The target is the ribonuclease VapC from Opitutae, a member of a family best known as the toxins of bacterial toxin-antitoxin systems. Its binding site combines exposed strands and loops with neighbouring helices, offering hydrophobic side chains, free backbone groups and several charges.

Target sequence: MKYLLDTHAAVWALEESPHLSPRVRDLILDRSPADFVIADVTILEVACLIRSSRLPRKEDPVARLEKLCALFLPVRITTQIAWRAASLDWAHRDPADRLICATALEHDLILVTRARKITEWGAVPVFIVFYVKKFSLCFASH

The binder is a nanobody of 114 residues, starting from this sequence: QVQLVESGGGLVQAGGSLRLSCAASGSISSALQAGWYRQAPGKQRELVAAIDDDGDTYYADSVKGRFTLSRDNAKNTVYLQMNSLKPEDTAVYYCNVISGRAYWGQGTQVTVSS

The two are predicted to dock like this:
Amino acid sequence: MKYLLDTHAAVWALEESPHLSPRVRDLILDRSPADFVIADVTILEVACLIRSSRLPRKEDPVARLEKLCALFLPVRITTQIAWRAASLDWAHRDPADRLICATALEHDLILVTRARKITEWGAVPVFIVFYVKKFSLCFASH
Amino acid sequence: QVQLVESGGGLVQAGGSLRLSCAASGSISSALQAGWYRQAPGKQRELVAAIDDDGDTYYADSVKGRFTLSRDNAKNTVYLQMNSLKPEDTAVYYCNVISGRAYWGQGTQVTVSS
Repeated sequence: MKYLLDTHAAVWALEESPHLSPRVRDLILDRSPADFVIADVTILEVACLIRSSRLPRKEDPVARLEKLCALFLPVRITTQIAWRAASLDWAHRDPADRLICATALEHDLILVTRARKITEWGAVPVFIVFYVKKFSLCFASH
Repeated sequence: QVQLVESGGGLVQAGGSLRLSCAASGSISSALQAGWYRQAPGKQRELVAAIDDDGDTYYADSVKGRFTLSRDNAKNTVYLQMNSLKPEDTAVYYCNVISGRAYWGQGTQVTVSS
């Protein structure tokens, strides 16, 4: 385990979205599940995106979530991760972002993200993913 | 293993300029990203700028328009041109490379006097 995908990065890789450059998408897909993981909370966030129609419903929602977990190993929310998430010296209160960052810190992972709140905070080493310039940022809600 | 050597820090008056350099050694041909973080005493480290292997750049809002990140692939070196420096830019600046893990330099002090 070397990298933790935030929810949008995981969705873009799973959906083979043009929002990721071909190089970054191929790296993520070729080196998964060994190198790229997700936090448990990302499974819930993706389920919410499917239910709210923020993602196209092309197949059974549970099968899509199973594909997500097969491609990226979920890192379990432990008591240590939960305590760290609650204790972060960070004004940003979103529980999902706090759990994702706490998971990265507990496991010494590089967070794959474009979320401004996370990059400006700077406590987690980040691999910044860049959008293809011609596409909307409609998935970037962090 | 990647070793990073920063240079170009120092003391400069407000409104002045500095250019930081980060020379990498070892195998960084597969590096995904290089950039700069900074940390002022008693403050949280922050990401300043990053450049990926496609040449795409990121800048923190506090430095956008004043700092320019570039690289020289022939020299395996990353540069941070810092213009219009302010006292709040005073920090230790750390080079960072992402290549399977995060690699860090030892840091270079930048001090901006009024």

Numbering runs sequentially along each chain and follows no antibody scheme. All structures and binding outcomes here are computational estimates, and none has been measured.

The nanobody meets the target with its three variable loops, CDR1, CDR2 and CDR3, and with part of its framework. Each mutant is built on the incumbent, the best design so far, and compared with it. Initially that is the starting design.

## Q33Y and D52F

Q33Y in CDR1 with D52F in CDR2 scores far below the incumbent. The binder's Gln33 hydrogen-bonds to the backbone of the target's Val126 and Ile128, while its Asp52 rests against the target's Phe130. The mutant cannot be placed reliably. Two aromatic rings may crowd this surface, and tyrosine lacks the amide that suits an exposed strand.

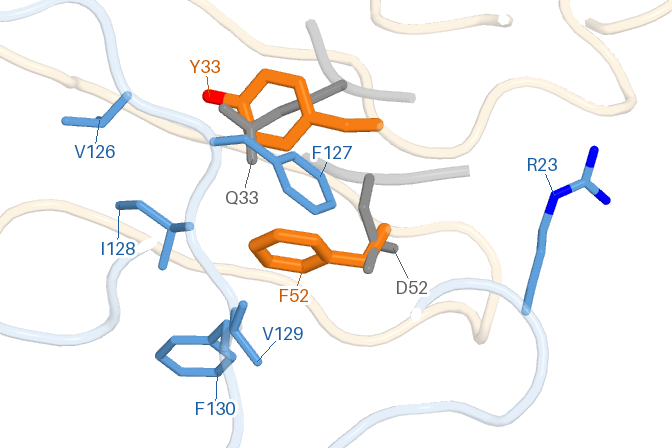
Q33Y and D52F near the target's Val126, Ile128 and Phe130, with old side chains gray, new ones orange and target residues blue. Only one of the repeated predictions is pictured each time, with dashes for its possible hydrogen bonds; the discussion ignores those that don't recur across predictions.

## Y58N

Y58N in CDR2 is expected to reduce affinity sharply. The binder's Tyr58 hydrogen-bonds to the target's Thr119 and lies against Ile128 and Phe130. With asparagine, no dependable binding position emerges. It can still form hydrogen bonds, but may be too short to serve both the polar and the hydrophobic partners.

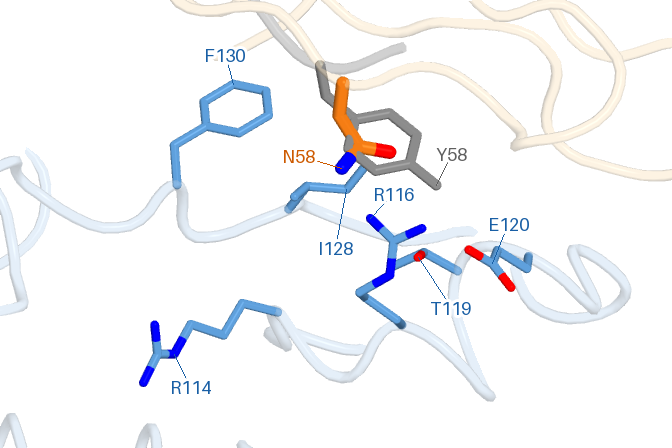
Y58N beside the target's Thr119, Ile128 and Phe130.

## D52Y, D53W, D54W and G100L

D52Y, D53W and D54W in CDR2, with G100L in CDR3, come out behind in the prediction. The binder's Asp53 and Asp54 both form salt bridges with the target's Arg23, and the backbone of its Gly100 bonds to the target's Tyr3. The mutant's placement is uncertain. Trading both bridges for bulky rings is a plausible cost, though no mutation is isolated.

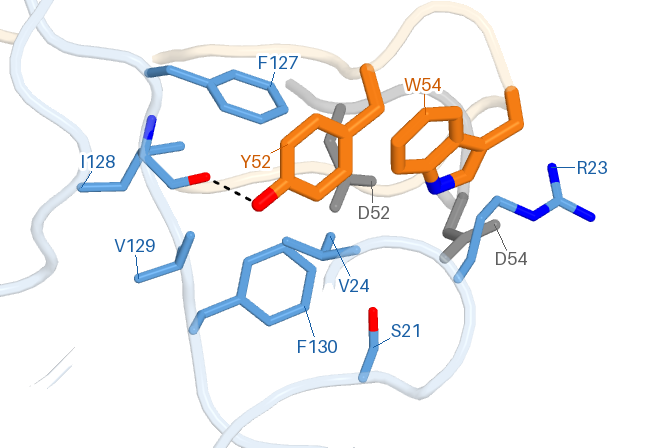
D52Y and D54W near the target's Arg23 and Phe130.

## Y58D

Y58D gives a large predicted loss and leaves the binding mode unresolved. The target's Arg116 is nearby, which might seem to invite an acid. Yet aspartate is as short as asparagine, and it would put a charge where the binder's tyrosine covers the target's hydrophobic Ile128 and Phe130.

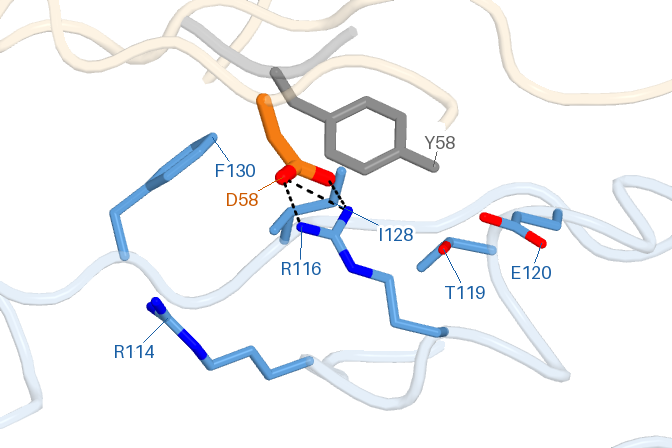
Y58D among the target's Arg116, Thr119, Ile128 and Phe130.

## T57I, Y58S, I98W and A102P

T57I and Y58S in CDR2, with I98W and A102P in CDR3, are predicted to destabilize the complex greatly. In the incumbent, Ile98 sits against the target's Tyr3 and Ile110, Ala102 meets its Pro125, and Thr57 is peripheral. No trustworthy model results. Shortening binder residue 58 is again suspect, but tryptophan's bulk or proline's rigidity could also disturb CDR3.

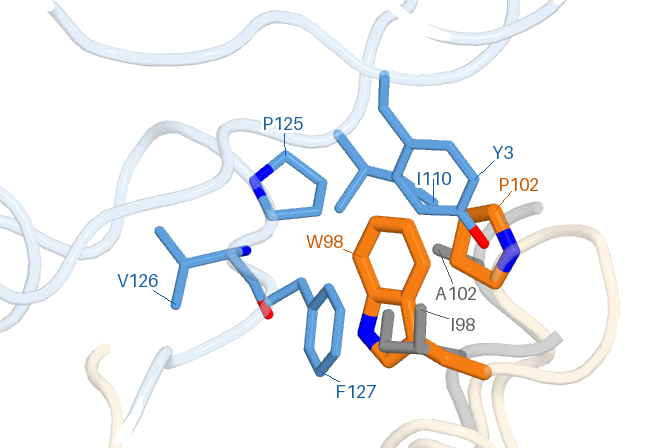
I98W and A102P, laid onto the earlier design's pose, near the target's Tyr3, Ile110 and Pro125.

## D56G, Y58D, S99G and G100E

D56G and Y58D in CDR2, with S99G and G100E in CDR3, score below the incumbent. The binder's Asp56 and Tyr58 both contact the target's Phe130, so CDR2 gives up two side chains that cover it. The deficit is smaller than for Y58D alone, but with the mutant's position in doubt, contacts cannot explain why.

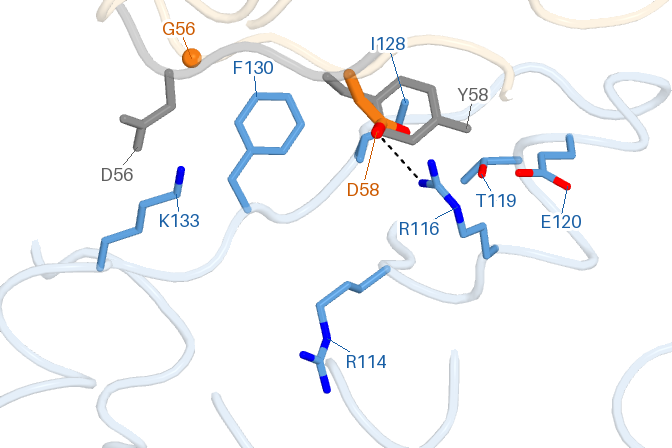
Y58D and D56G near the target's Thr119, Ile128, Phe130 and Lys133.

## Q33K, A50D, Y58K and I98R

Q33K, A50D, Y58K and I98R, spread over all three loops, fall far behind in the prediction, without a settled binding mode. Each puts a charge by hydrophobic target residues: binder positions 33, 50 and 58 border Ile128, and position 98 borders Tyr3 and Ile110. Burying unpaired charges is generally costly and may be the problem here.

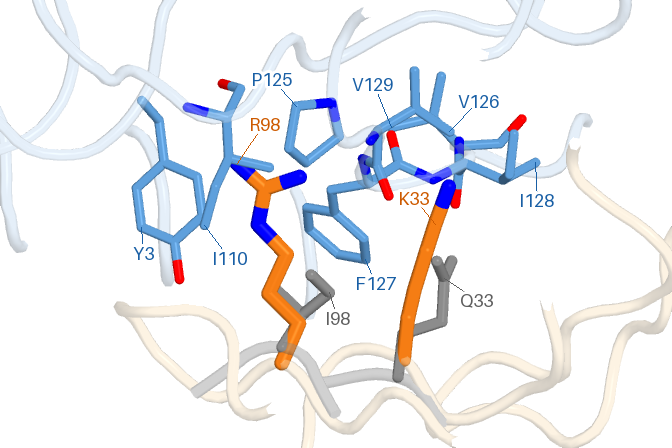
I98R and Q33K, laid onto the earlier design's pose, near the target's Tyr3, Ile110, Phe127 and Ile128.

## D54R and A102D

D54R in CDR2 with A102D in CDR3 is expected to reduce affinity substantially. The first reverses a charge that pairs with the target's Arg23, and the second replaces a methyl group against the target's Pro125 with an acid. Either could be unfavorable, and the modelled complex is too uncertain to separate them.

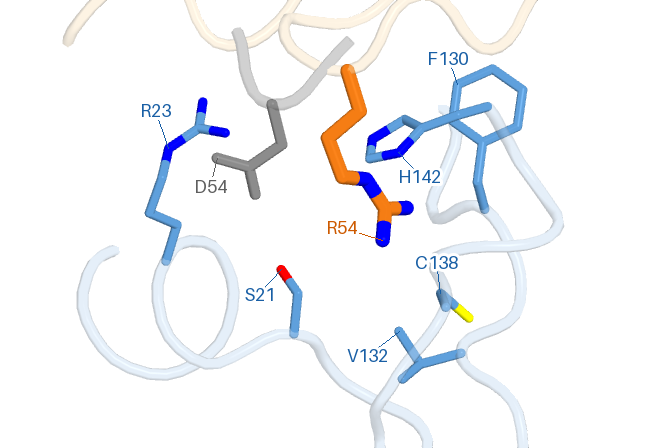
D54R near the target's Ser21, Arg23 and Phe130.

## R101E

R101E in CDR3 scores above the incumbent and replaces it. The binder's Arg101 only grazes the target's Ile110, whereas Glu101 forms salt bridges with the target's Lys2 and Arg31. Matching this basic patch probably explains the gain. The fit also shifts elsewhere: the binder's Leu32 exchanges the target's Tyr3 for Arg23, and framework Leu47 leaves the target's Ile128 and gains a backbone bond with Gly122.

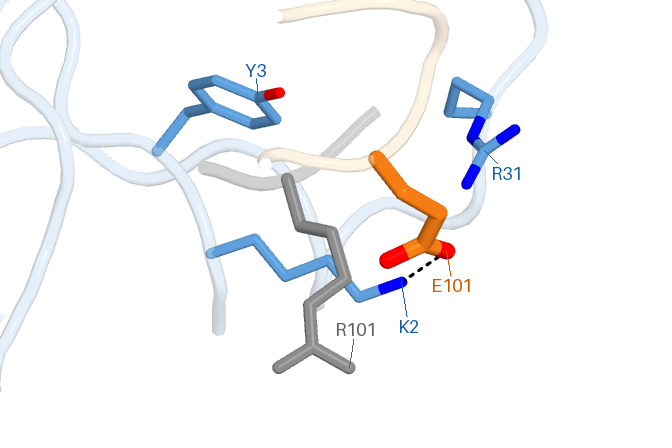
R101E near the target's Lys2, Tyr3 and Arg31, with the old binder laid onto the new pose.

## S30G, D52N, Y58L and G100D

S30G in CDR1, D52N and Y58L in CDR2, and G100D in CDR3 bring a steep predicted loss. Binder positions 30 and 52 keep their contacts, while the backbone bond from position 100 moves from the target's Tyr3 to Arg31. In this incumbent, Tyr58 engages the target's Arg116, Thr119, Glu120, Ile128 and Phe130. Leucine retains only Ile128, which suggests that hydrophobicity alone is insufficient, although the shift in CDR3 may also matter.

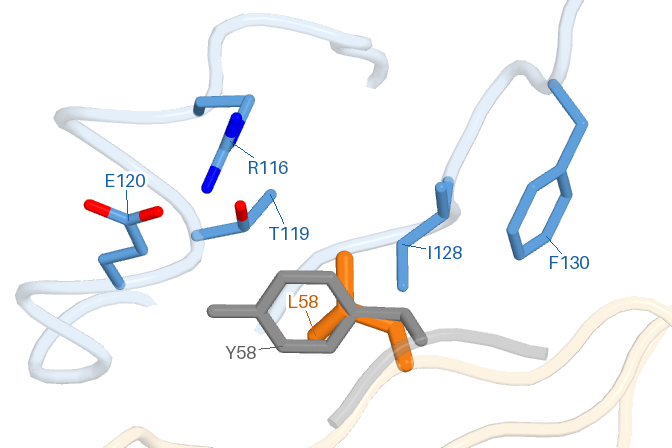
Y58L among the target's Arg116, Thr119, Glu120, Ile128 and Phe130.

## Q33W

Q33W is predicted to destabilize the complex severely. The binder's Gln33 fits against the target's Phe127 and Ile128 and bonds to the latter's backbone, while the tryptophan mutant finds no convincing position. This lone mutation suggests that a slim polar side chain suits the strand better than a large ring.

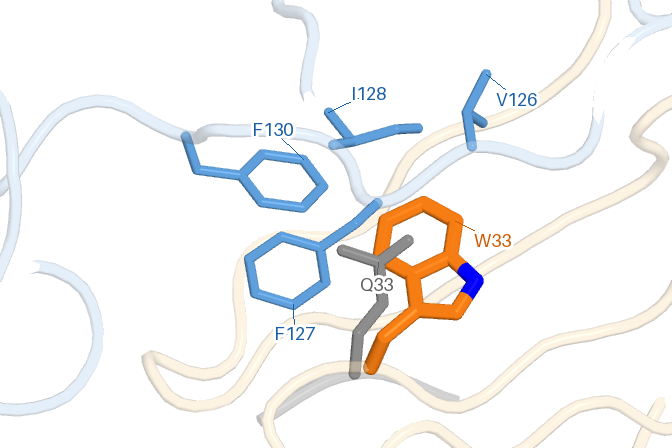
Q33W, laid onto the earlier design's pose, beside the target's Val126, Phe127 and Ile128.

## Q33Y and D52I

Q33Y with D52I scores far below the incumbent, again without a reliable placement. Isoleucine might seem a natural partner for the target's Phe130, but its effect cannot be read separately. Like the earlier mutants at binder position 33, this one gives up the amide that bonds to the target's strand.

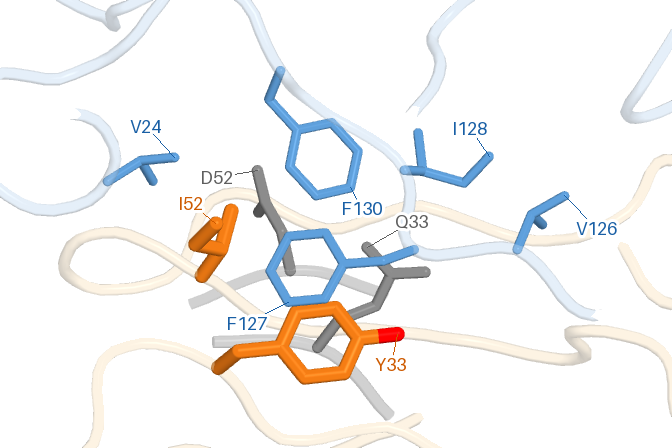
Q33Y and D52I near the target's Phe127, Ile128 and Phe130.

## D56Q and Y58Q

D56Q with Y58Q, both in CDR2, is expected to enhance affinity greatly, and the mutant becomes the incumbent. Binder residue 56 stays against the target's Phe130 and swaps a salt bridge with Lys133 for a hydrogen bond to the backbone of Tyr131. The binder's Gln58 loses the target's Glu120 but bonds to Arg116 and Thr119 while still covering Ile128 and Phe130.

Glutamine is one carbon longer than asparagine, uncharged and, unlike leucine, polar at its tip, which may let it serve this mixed surface. The credit nevertheless belongs to the pair.

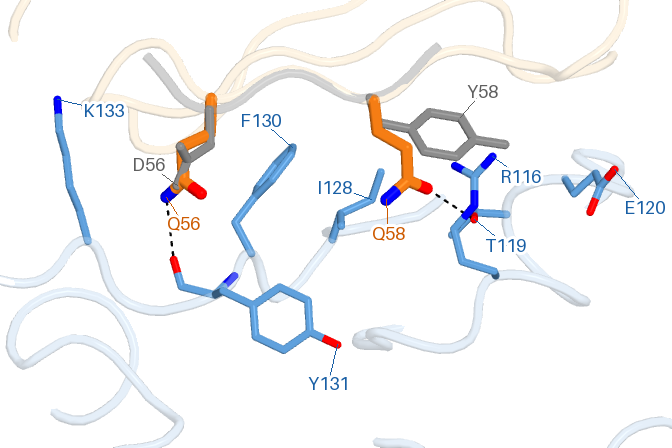
Y58Q and D56Q near the target's Arg116, Thr119, Phe130, Tyr131 and Lys133.

## A50F, Q58E, E101D and A102P

A50F and Q58E in CDR2, with E101D and A102P in CDR3, come out far behind in the prediction, and their binding mode is unclear. Phenylalanine may crowd the target's Ile128 and Phe130, glutamate brings a charge to the same patch, and aspartate has less reach toward the target's Lys2 and Arg31. Even conservative-looking mutations cannot be assumed harmless here.

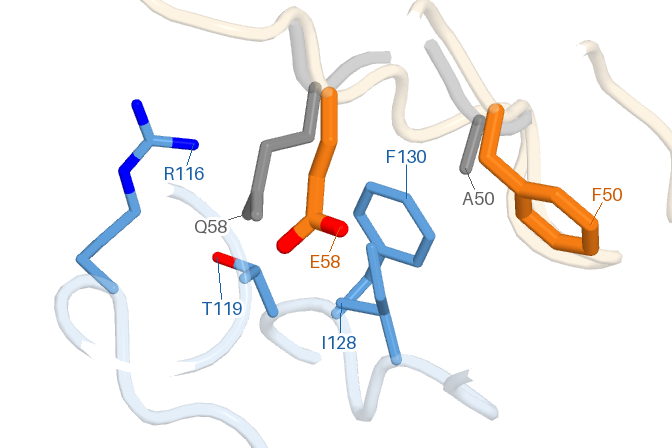
Q58E and A50F, laid onto the earlier design's pose, near the target's Arg116, Thr119, Ile128 and Phe130.

## L32G, D54E, G100N and A102S

L32G in CDR1, D54E in CDR2, and G100N and A102S in CDR3 produce a large predicted loss. The binder's Leu32 nestles against the target's Arg23, Leu27 and Phe127, and glycine abandons nearly all of that contact. Binder residue 100 redirects its backbone bond from the target's Tyr3 to Arg31, and Glu101 loses its bridge to that arginine. Positions 54 and 102 are marginal, so the emptied patch and shifted CDR3 are likelier causes.

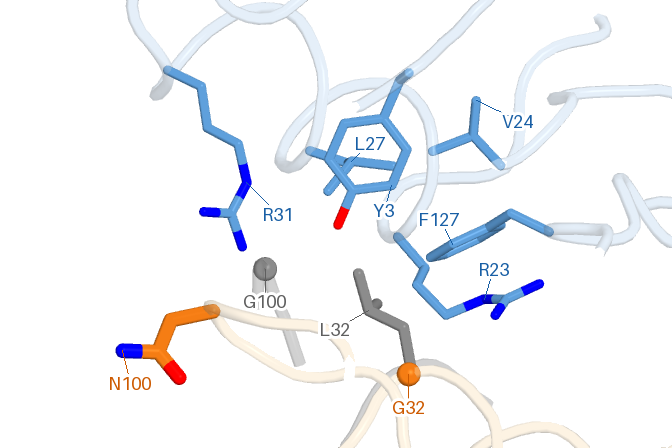
L32G and G100N near the target's Tyr3, Arg23, Leu27, Arg31 and Phe127.

## I51L and E101M

I51L in CDR2 with E101M in CDR3 scores below the incumbent. Binder residue 51 has little contact in either form, but neutral methionine forfeits the salt bridges to the target's Lys2 and Arg31. New contacts from framework Gln44 apparently do not compensate. The result is consistent with a preference for acid at binder position 101.

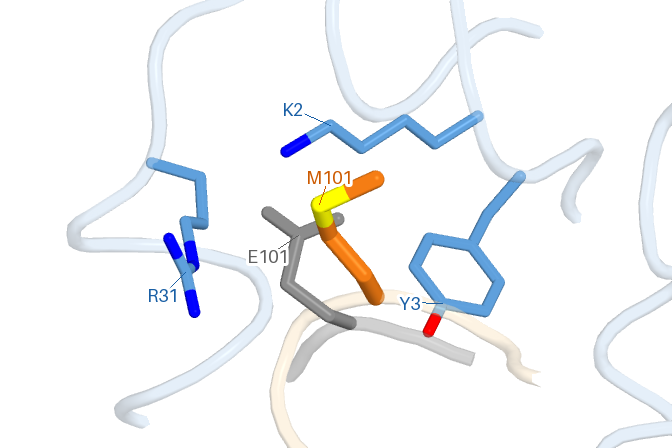
E101M near the target's Lys2, Tyr3 and Arg31.

## S30T, L32F, D52N and G100I

S30T and L32F in CDR1, D52N in CDR2 and G100I in CDR3 are predicted to stabilize the complex, and all are carried forward. The binder's Phe32 keeps leucine's partners and also reaches the target's Val24, plausibly filling that hydrophobic patch better. The other three positions preserve their contacts, including the backbone bond to the target's Tyr3. Framework Gln44 and Arg45 gain bonds to the target's backbone, while Glu101 loses its bridge to the target's Arg31. No single mutation can claim the gain.

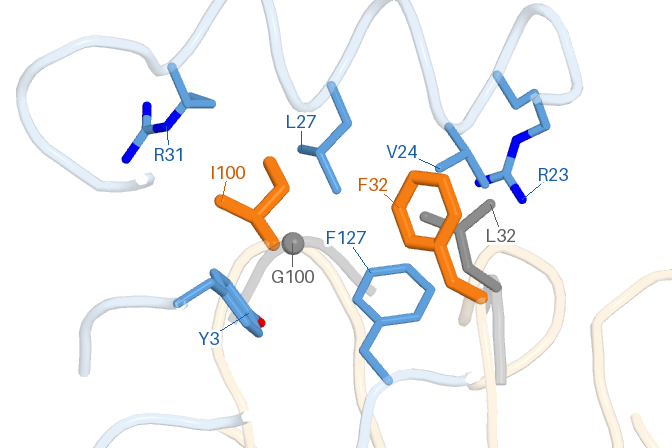
L32F and G100I near the target's Tyr3, Arg23, Val24, Leu27 and Phe127.

## F32L and Q58D

F32L with Q58D is expected to reduce affinity markedly. The binder's Leu32 no longer reaches the target's Val24. Its Asp58 gains a salt bridge with the target's Arg116 but loses the bond to Thr119, and remains beside Ile128 and Phe130. The binder's Ile100 also loses its backbone bond to the target's Tyr3. A new salt bridge evidently does not guarantee a better prediction.

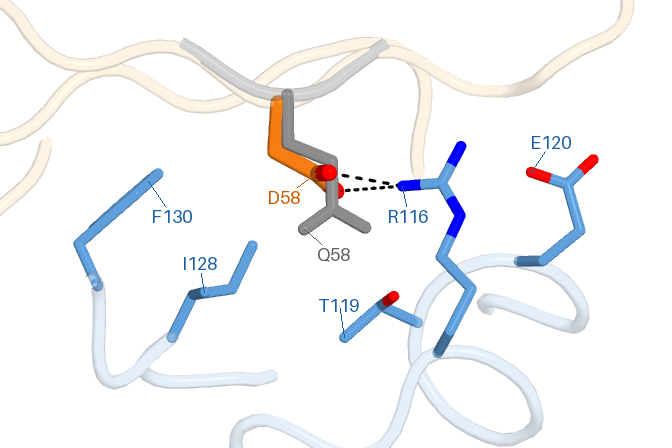
Q58D among the target's Arg116, Thr119, Ile128 and Phe130.

## What this target favors

The best design carries S30T, L32F, D52N, D56Q, Y58Q, G100I and R101E, and scores far above the start.

Final sequence: QVQLVESGGGLVQAGGSLRLSCAASGSISTAFQAGWYRQAPGKQRELVAAINDDGQTQYADSVKGRFTLSRDNAKNTVYLQMNSLKPEDTAVYYCNVISIEAYWGQGTQVTVSS

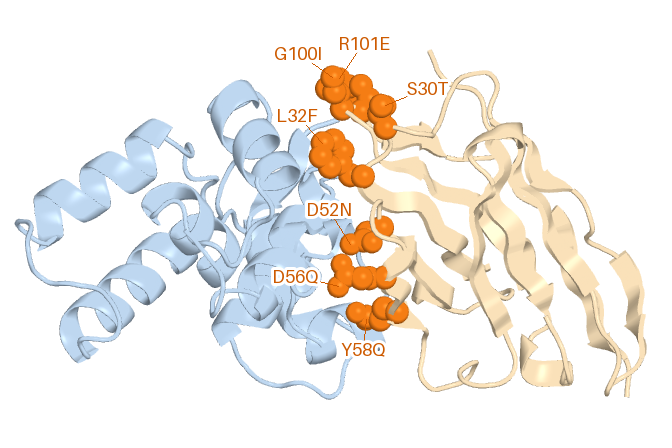
The whole final complex, with the target pale blue, the binder pale orange and side chains that differ from the start as orange spheres.

The predictions favor a binder that follows the target's exposed backbone from Val126 to Tyr131 with neutral amides. Glutamine at binder position 33 bonds to that backbone, and every mutant replacing it falls far behind. Glutamines at 56 and 58, favored as a pair, combine hydrogen bonds with cover for the target's Phe130. Position 58 appears to need both reach and an uncharged polar tip.

Binder position 32 seems best served by a large hydrophobic side chain against the target's Val24, Leu27 and Phe127. Aspartate at 53 pairs with the target's Arg23. Glutamate is favored over arginine at 101, near the target's Lys2 and Arg31, although its bridges are not steady features of the final model. The binder's Ile98 and the backbone of residue 100 hold the target's Tyr3, while framework Tyr37, Gln44, Arg45, Leu47 and Trp104 cover the target's stretch from Trp121 to Val126.

The predictions discourage bulky rings at binder position 33, short, charged or purely hydrophobic side chains at 58, and, less certainly, a stripped position 32 or new charges against the hydrophobic patches.